# Reading a nanobody interface with a type III secretion chaperone

The target, a type III secretion system chaperone from Comamonadaceae: MKSSAPADPASARLLQAYASQYGLTAPGAASSSAPVDMTVDGIYRIRLRALPQGGVAVSARLRTLPEPGPARDDMLLGVARLACGTMKDHASGCVVDERGRAIWLQQTASAASSQDIDDAVGGLVNALAFWSKAIATV

The starting nanobody: QVQLVESGGGLVQPGGSLRLSCAASGFAIRFHYMIWVRQAPGKGPEWIAYIHGGRTSFRDDSTKGRFTISRDNAKNTLYLQMTSLKPEDTALYYCARWLFLLDEIDYRGPGTQVTVSS

A model of the two together, with the target as the first chain:
Amino acid sequence: MKSSAPADPASARLLQAYASQYGLTAPGAASSSAPVDMTVDGIYRIRLRALPQGGVAVSARLRTLPEPGPARDDMLLGVARLACGTMKDHASGCVVDERGRAIWLQQTASAASSQDIDDAVGGLVNALAFWSKAIATV
Amino acid sequence: QVQLVESGGGLVQPGGSLRLSCAASGFAIRFHYMIWVRQAPGKGPEWIAYIHGGRTSFRDDSTKGRFTISRDNAKNTLYLQMTSLKPEDTALYYCARWLFLLDEIDYRGPGTQVTVSS
């Protein structure tokens, strides 16, 4: 289980610069390693977080899980079938968050530059557009 | 309200040049696959080139050496620079947002006409 180890300093500085460039206010007195939130196209809520090993994780909540029961089981089975049936989305992974009752998509940028963060956000948005349409057919 | 509006088409002589523009609103083009497509009279649509991130790709070599796709993220505008135009380049040119993983276009513009004739 991953600890809350401090973010890699270079990655944290890059994320802070990226946030400043786009007017994404970091949490107030929180450390420079605090997550940054952004909204893409007015509808995609993206969370960015500098990682202890280096790089920036970009993630977004895809879907809220129903309460335990048949509806949740059906949704998880449908998601599993879509994940197995799509070989093209290796960069973004589906993560089931039982505690938070959500399915997330996540992708990691190597964080050598702001362009790497932009590319990861774009990749995540493209995956969200795909999953949002595909999962509606479950 | 997603909108794409092309401009810059017109009548040009063989060997001439044109720069097409596609102004986007309602979304940020820097995060999306953006594609130029053309449709000649009596033919089906033919994709030309797309751009995503810092990367571009062209359908074939005949246009790759003569056409350049680019974008200005600050102006939210996509471009197609065309040079050494030939009569077979005559077509309606439109830009579109491409859902790469679905292989679908979800938004396109009305297009701008390019006519190459002597």
């Amino acid at each position: 289980m991953k600890s809350s180890a401090p973010a890699d300093p270079a990655s944290a500085r890059l994320l802070q610069a990226y946030a400043s460039q786009y007017g994404l206010t970091a949490p107030g007195a929180a450390s420079s390693s605090a997550p940054v939130d952004m909204t893409v196209d007015g509808i995609y809520r993206i969370r960015l977080r500098a990682l202890p090993q280096g790089g920036v994780a970009v993630s977004a909540r895809l879907r809220t899980l129903p309460e335990p029961g048949p509806a949740r089981d059906d949704m998880l089975l449908g998601v599993a079938r879509l994940a197995c049936g799509t070989m093209k989305d290796h960069a973004s992974g589906c993560v089931v968050d039982e505690r938070g009752r959500a399915i997330w998509l996540q992708q990691t940028a190597s964080a050598a530059s702001s362009q790497d963060i932009d590319d990861a956000v774009g990749g995540l948005v493209n995956a969200l557009a795909f999953w949002s349409k595909a999962i509606a057919t479950v | 309200q997603v909108q794409l509006v092309e401009s810059g088409g017109g009548l040009v002589q063989p060997g001439g040049s044109l720069r097409l523009s596609c102004a986007a609103s309602g979304f940020a083009i820097r995060f999306h696959y953006m594609i130029w497509v053309r449709q000649a009279p009596g033919k089906g649509p033919e994709w030309i080139a797309y751009i995503h991130g810092g990367r571009t790709s062209f359908r074939d070599d005949s246009t790759k050496g003569r056409f350049t796709i680019s974008r200005d993220n600050a102006k939210n505008t996509l471009y197609l620079q065309m040079t050494s135009l030939k009569p077979e380049d005559t077509a309606l040119y439109y830009c579109a947002r491409w859902l790469f993983l679905l292989d679908e276009i979800d938004y396109r513009g009305p297009g701008t006409q390019v006519t190459v004739s002597s």

The site centres on a target helix running from about Q115 to K133, flanked by loops carrying D41 and D89. In the binder's first recognition loop, CDR1, R30 forms a salt bridge with target D118, F31 lies against target V40, D118, V121 and G122, and H32 hydrogen-bonds to target D41. In CDR3, L101 and L102 meet target F130, while E104 pairs with target K133.

All structures and outcomes here are computed predictions, untested by experiment. Numbering is sequential along each chain, with no antibody scheme, and target residues are always labelled as such. Each step starts from the baseline, the best design so far.

## CDR3 beside the target's D89 loop

Step 1 swaps S to T at position 57 and F to R at position 100, and predicted binding is improved. F100 only grazes target N126, whereas R100 hydrogen-bonds to the backbone of target D89. Position 57 has no lasting contact either way, so the long, polar arginine is the likelier cause, though it is not tried alone. Both swaps enter the baseline.

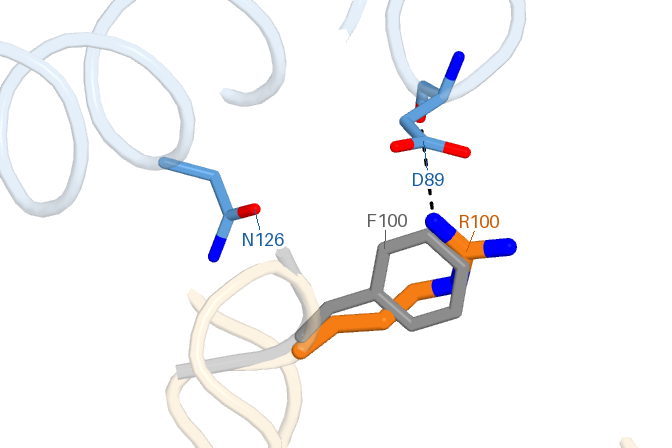
F to R at position 100 near target D89 and N126, with the old side chain gray, the new one orange and target residues blue. Here and below, any dashes link polar atoms that lie close in one sampled model; the text counts only contacts that most of the models share.

## The loops around target D41 and the central helix

Step 2, A to D at position 28 with H to Y at position 32, leaves predicted binding essentially unchanged. Both positions keep their hydrogen bonds to target D41. The larger tyrosine also rests against target D41 and V125, and R30 gains a hydrogen bond to target Y22. These extra contacts bring no clear benefit, and the baseline stays.

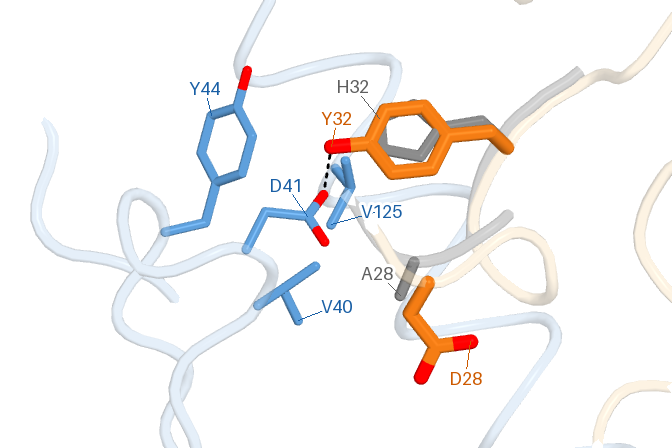
H to Y at position 32 and A to D at position 28, with target V40, D41, Y44 and V125.

Step 3 changes H to Y at position 52 and R to N at position 97, a pair predicted to be harmful. H52 only brushes the helix, while Y52 lies on target G122 and hydrogen-bonds to the backbone of target D119 and G123. Position 97 loses a faint contact with target D41. The contacts do not explain the decline, although removing a positive charge near that aspartate might contribute. Neither swap is kept.

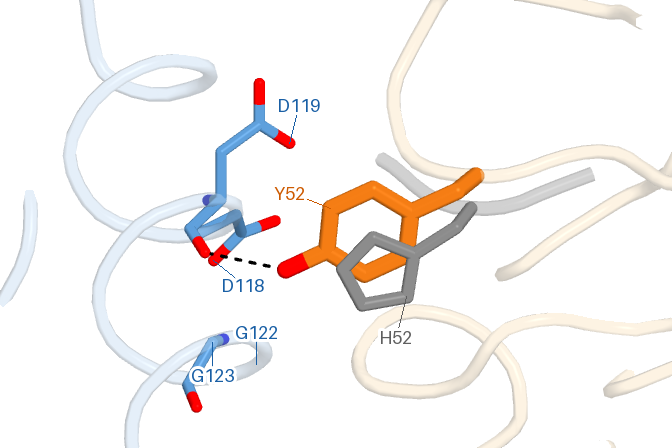
H to Y at position 52, with target D118, D119, G122 and G123.

Step 4 combines R to Y at position 30, R to N at position 97 and L to V at position 101. Predicted binding is greatly reduced, and the variant is dropped. It cannot be placed reliably on the target, so only the old contacts offer clues. Tyrosine cannot reproduce the salt bridge from R30 to target D118, and valine may be too short to cover target D89, H90, A127 and F130 as L101 does. Any of the swaps could contribute.

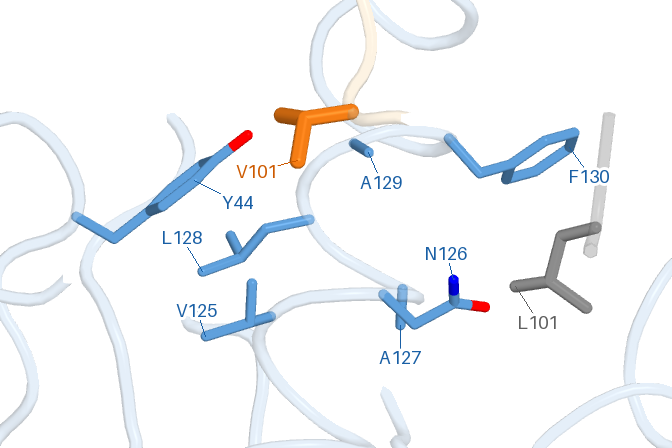
L to V at position 101, overlaid on the baseline pose, with target N126, A127 and F130.

Step 5 swaps H to L at position 52 and G to S at position 54, which is predicted to be harmless but no help. Glancing contacts become closer ones: L52 sits on target G122, and S54 meets target Q115 and hydrogen-bonds to target D119. This edge of the site appears to accept modest side chains without rewarding them, and the baseline stands.

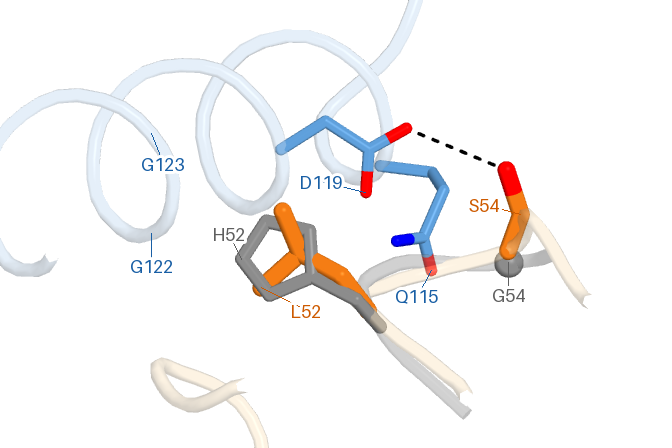
H to L at position 52 and G to S at position 54, with target Q115, D119, G122 and G123.

## The nonpolar patches at target F130 and V121

Step 6 makes G to L at position 26, F to I at position 27 and L to I at position 102, with predicted binding about the same. L26 skims target D41, and I27 meets it as F27 does. I102 keeps target F130 but gives up target K133. Elsewhere, R100 gains a salt bridge to target D89 while E104 loses its own to target K133. These and other shifts may cancel out, and nothing is carried forward.

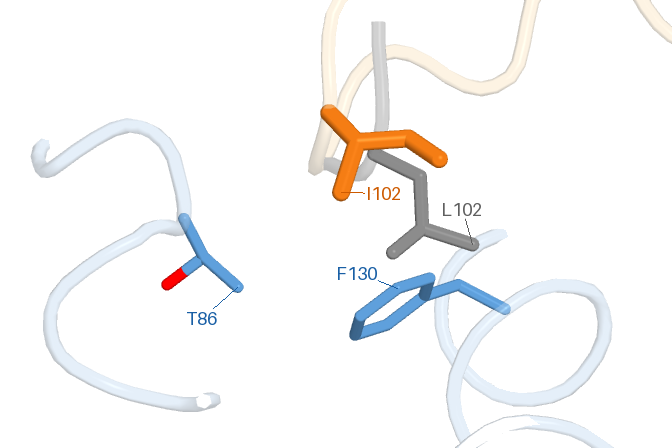
L to I at position 102, with the old binder overlaid on the new pose, near target T86 and F130.

Step 7 introduces F to V at position 31, L to F at position 101 and L to W at position 102. The set is predicted to be very harmful and is discarded. No dependable binding position emerges. Valine plausibly underfills the space F31 occupies against target V40, V121 and G122, while bulky rings replacing the leucines may crowd target F130. This step cannot separate those effects.

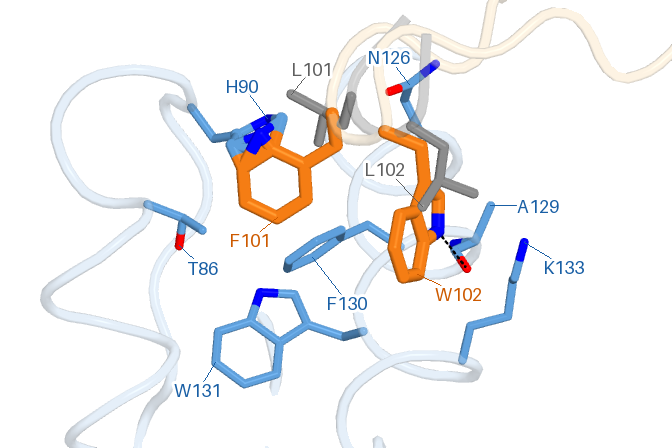
L to F at position 101 and L to W at position 102, with target H90, F130 and K133.

## CDR1 against the target's D41 loop

Step 8 brings together A to D at position 28, I to F at position 29 and H to L at position 52, and is predicted to be helpful. D28 retains the backbone hydrogen bond to target D41 and adds a bond to that residue's backbone, despite placing like charges close together. Position 29 makes no lasting contact, and L52 just brushes target D119. H32 settles against target D41, the W98 backbone bonds to target N126, and E104 loses its salt bridge.

D28 and L52 each appear earlier in neutral combinations, so F29 may help by shaping the loop, but no variant isolates it. All three swaps join the baseline.

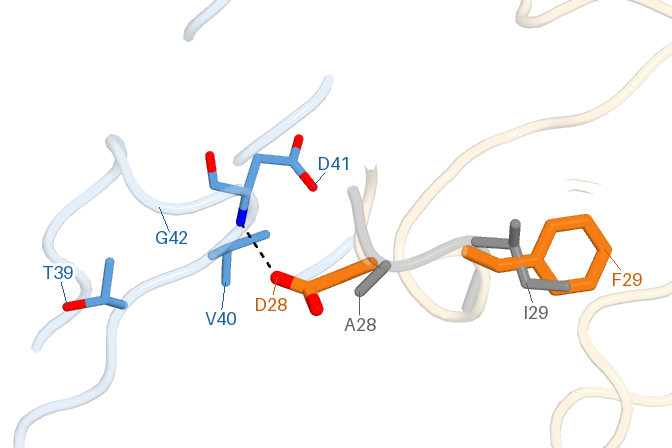
A to D at position 28 and I to F at position 29, with target T39 through G42.

In step 9, H to Y at position 32 and W to F at position 98 improve predicted binding. Y32 preserves the hydrogen bond to target D41 and extends its ring to target V40 and V125, a sensible match for a spot that is part polar, part nonpolar. F98 hardly reaches target N126, and backbone bonding to that residue passes from positions 98 and 100 to L101. Since Y32 brings no gain in step 2, the credit stays with the pair, and both are kept.

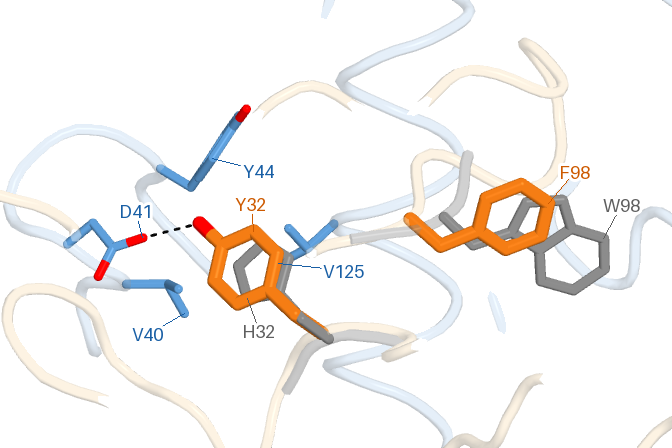
H to Y at position 32 and W to F at position 98, with target V40, D41, Y44 and V125.

Step 10 tries D to A at position 28 and R to V at position 100, and predicted binding holds level. A28 keeps only its backbone bond to target D41. V100 gives up the bond to target D89 but bonds through its backbone to target N126. Neither charged side chain seems essential here, though both remain in the baseline.

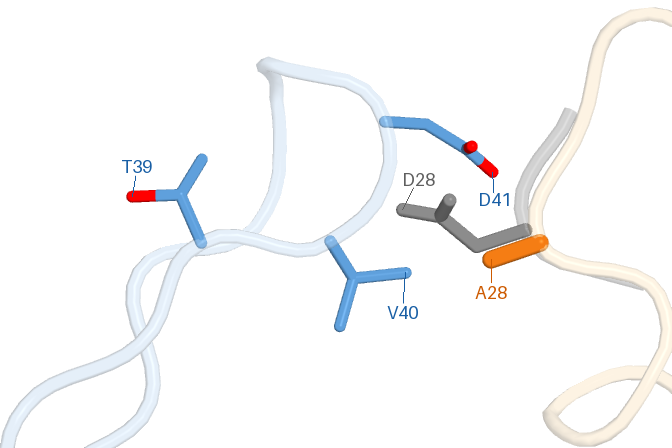
D to A at position 28, with target T39, V40 and D41.

## CDR1 against target D118 and V121

Step 11 swaps F to P at position 31, G to R at position 53 and L to N at position 99. Predicted binding falls sharply, with no trustworthy placement, and the swaps are dropped. G53 and L99 touch the target only lightly, but F31 nestles among target M38, V40, D118, V121 and G122. Proline removes that aromatic ring and constrains the backbone, making it the leading suspect.

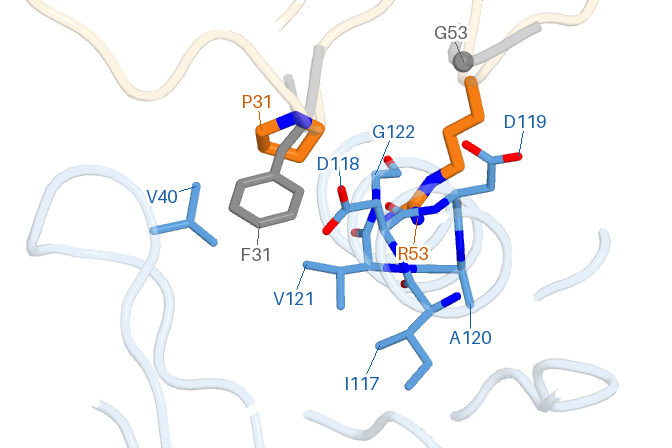
F to P at position 31 and G to R at position 53, overlaid on the baseline pose, with target V40 and I117 through G122.

Step 12, R to F at position 30 with F to M at position 31, is predicted to be strongly harmful. Again the binder's placement is uncertain, and the baseline stays. Phenylalanine cannot pair with the charge of target D118, and flexible methionine lacks the broad, flat face of F31. Hydrophobicity alone seems insufficient for this pair of positions.

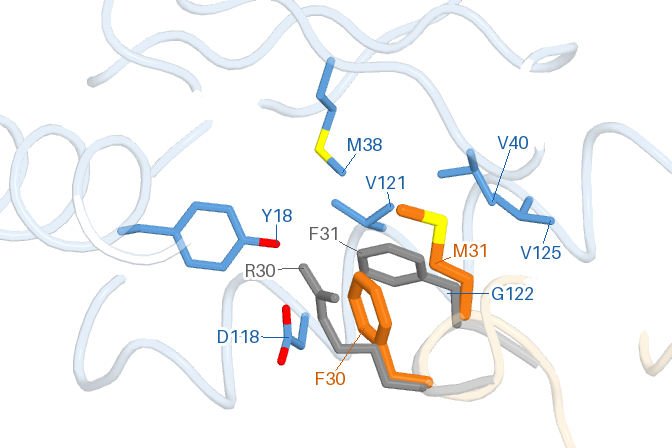
F to M at position 31 and R to F at position 30, overlaid on the baseline pose, with target M38, V40, D118 and V121.

Step 13 changes D to K at position 28, R to V at position 30 and F to T at position 31, and predicted binding is much reduced. The binder sits differently: K28 bonds to the backbone of target G23, V30 keeps target Y22 without the salt bridge, and T31 touches target M38 and bonds backbone to backbone with target D41. The new contacts apparently cannot replace the old ones, and the variant is set aside.

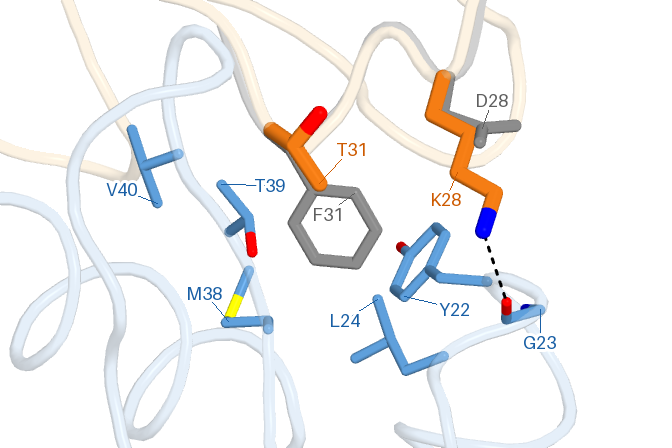
F to T at position 31 and D to K at position 28, with the old binder overlaid on the new pose, near target Y22, G23, M38 and V40.

## Around target N126 and back along the helix

Step 14 combines D to A at position 28, L to R at position 99 and R to P at position 100. The set is predicted to be harmless, without improving on the baseline. A28 again keeps its backbone bond to target D41. Where L99 makes only light contact, R99 hydrogen-bonds to target Y44 and leans on target A129. P100 trades the bond to target D89 for contact with target N126. This stretch appears tolerant, but the swaps are not adopted.

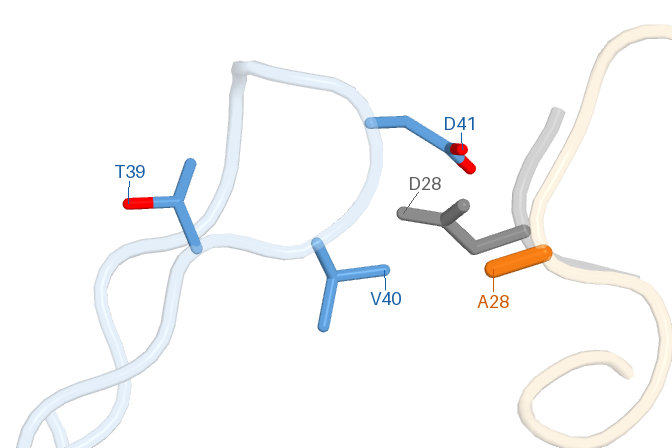
D to A at position 28, beside target T39, V40 and D41.

With step 15, L to T at position 52, L to R at position 99 and R to I at position 100, predicted binding is greatly reduced. T52 loses the contact that L52 now makes with target G122, and both Y33's contact and L101's backbone bond with target N126 disappear. R99 still reaches target Y44, and I100 bonds much as V100 does. Because R99 and V100 are tolerated earlier, suspicion falls on position 52, although the contacts hardly explain so large a loss. The baseline is retained.

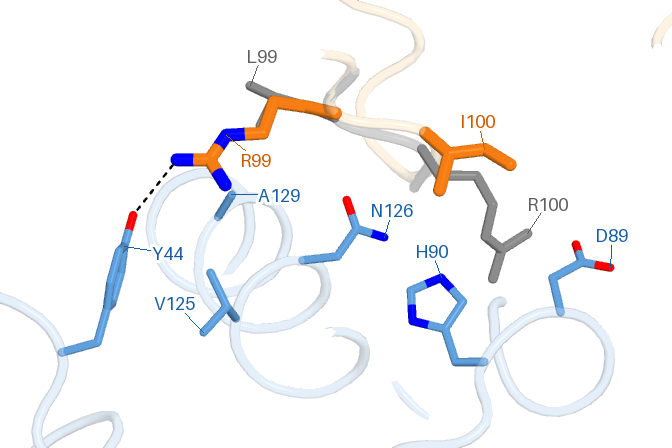
L to R at position 99 and R to I at position 100, with target Y44, D89, N126 and A129.

Step 16 swaps Y to H at position 32, L to N at position 52 and L to N at position 101, which is predicted to be harmful. H32 no longer reaches target V40 and V125, N52 leaves target G122, and N101 stays by target H90 and N126 but loses target D89, A127 and F130. Each swap sacrifices nonpolar contact, a plausible shared cause, and none is kept.

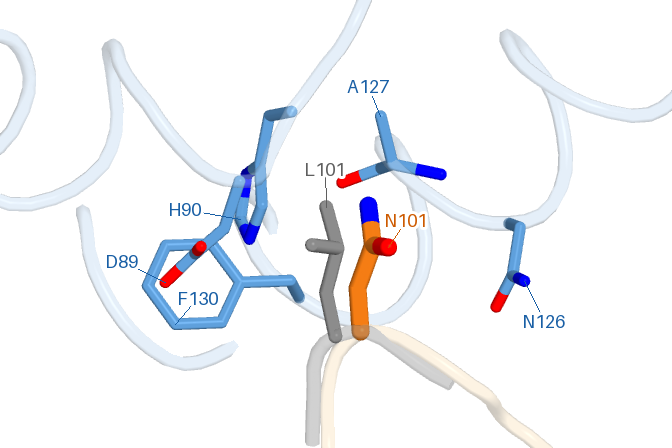
L to N at position 101, with target D89, H90, N126, A127 and F130.

Step 17 pairs Y to H at position 32 with G to R at position 54, and predicted binding is about unchanged. H32 keeps its bond to target D41 while losing the target valines, and position 54 stays clear of the target. This suggests that the loss in step 16 owes more to one or both leucine swaps than to histidine. The baseline remains.

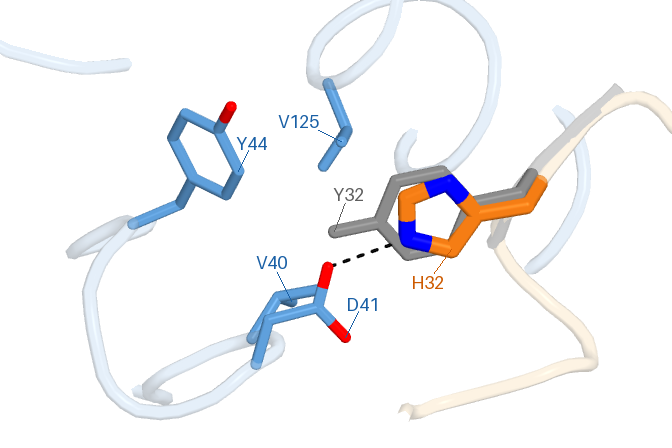
Y to H at position 32, with target V40, D41, Y44 and V125.

## The whole interface

The best design is the baseline from step 9: QVQLVESGGGLVQPGGSLRLSCAASGFDFRFYYMIWVRQAPGKGPEWIAYILGGRTTFRDDSTKGRFTISRDNAKNTLYLQMTSLKPEDTALYYCARFLRLLDEIDYRGPGTQVTVSS

It differs from the start by carrying D28, F29, Y32, L52, T57, F98 and R100. Its predicted binding is greatly improved, and its interface is modelled with confidence, with E104 again paired with target K133.

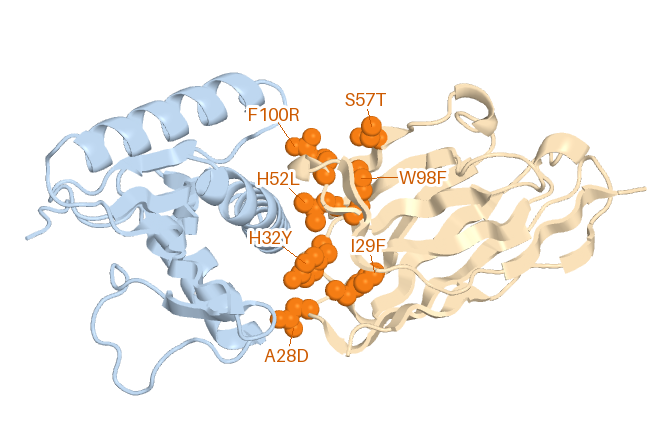
The final complex, with the target pale blue, the binder pale orange and side chains that differ from the start as orange spheres.

The predictions favor a binder that holds both ends of the target helix. At one end, they favor a positive R30 for target D118 and an aromatic F31 against target M38, V40 and V121, with a hydrogen-bonding ring at position 32, tyrosine or histidine, for target D41. At the other, they favor medium aliphatic side chains at positions 101 and 102 against target F130, supported by CDR3 backbone bonding to target N126. Between them, leucine suits position 52 over target G122. Positions 28, 54, 99 and 100 allow more variety.

The changes to avoid, all inferred from combined swaps, are replacing R30, F31 or L101, putting small polar residues at position 52, and possibly removing R97. Extra hydrogen bonds at the rim are not in themselves expected to strengthen binding.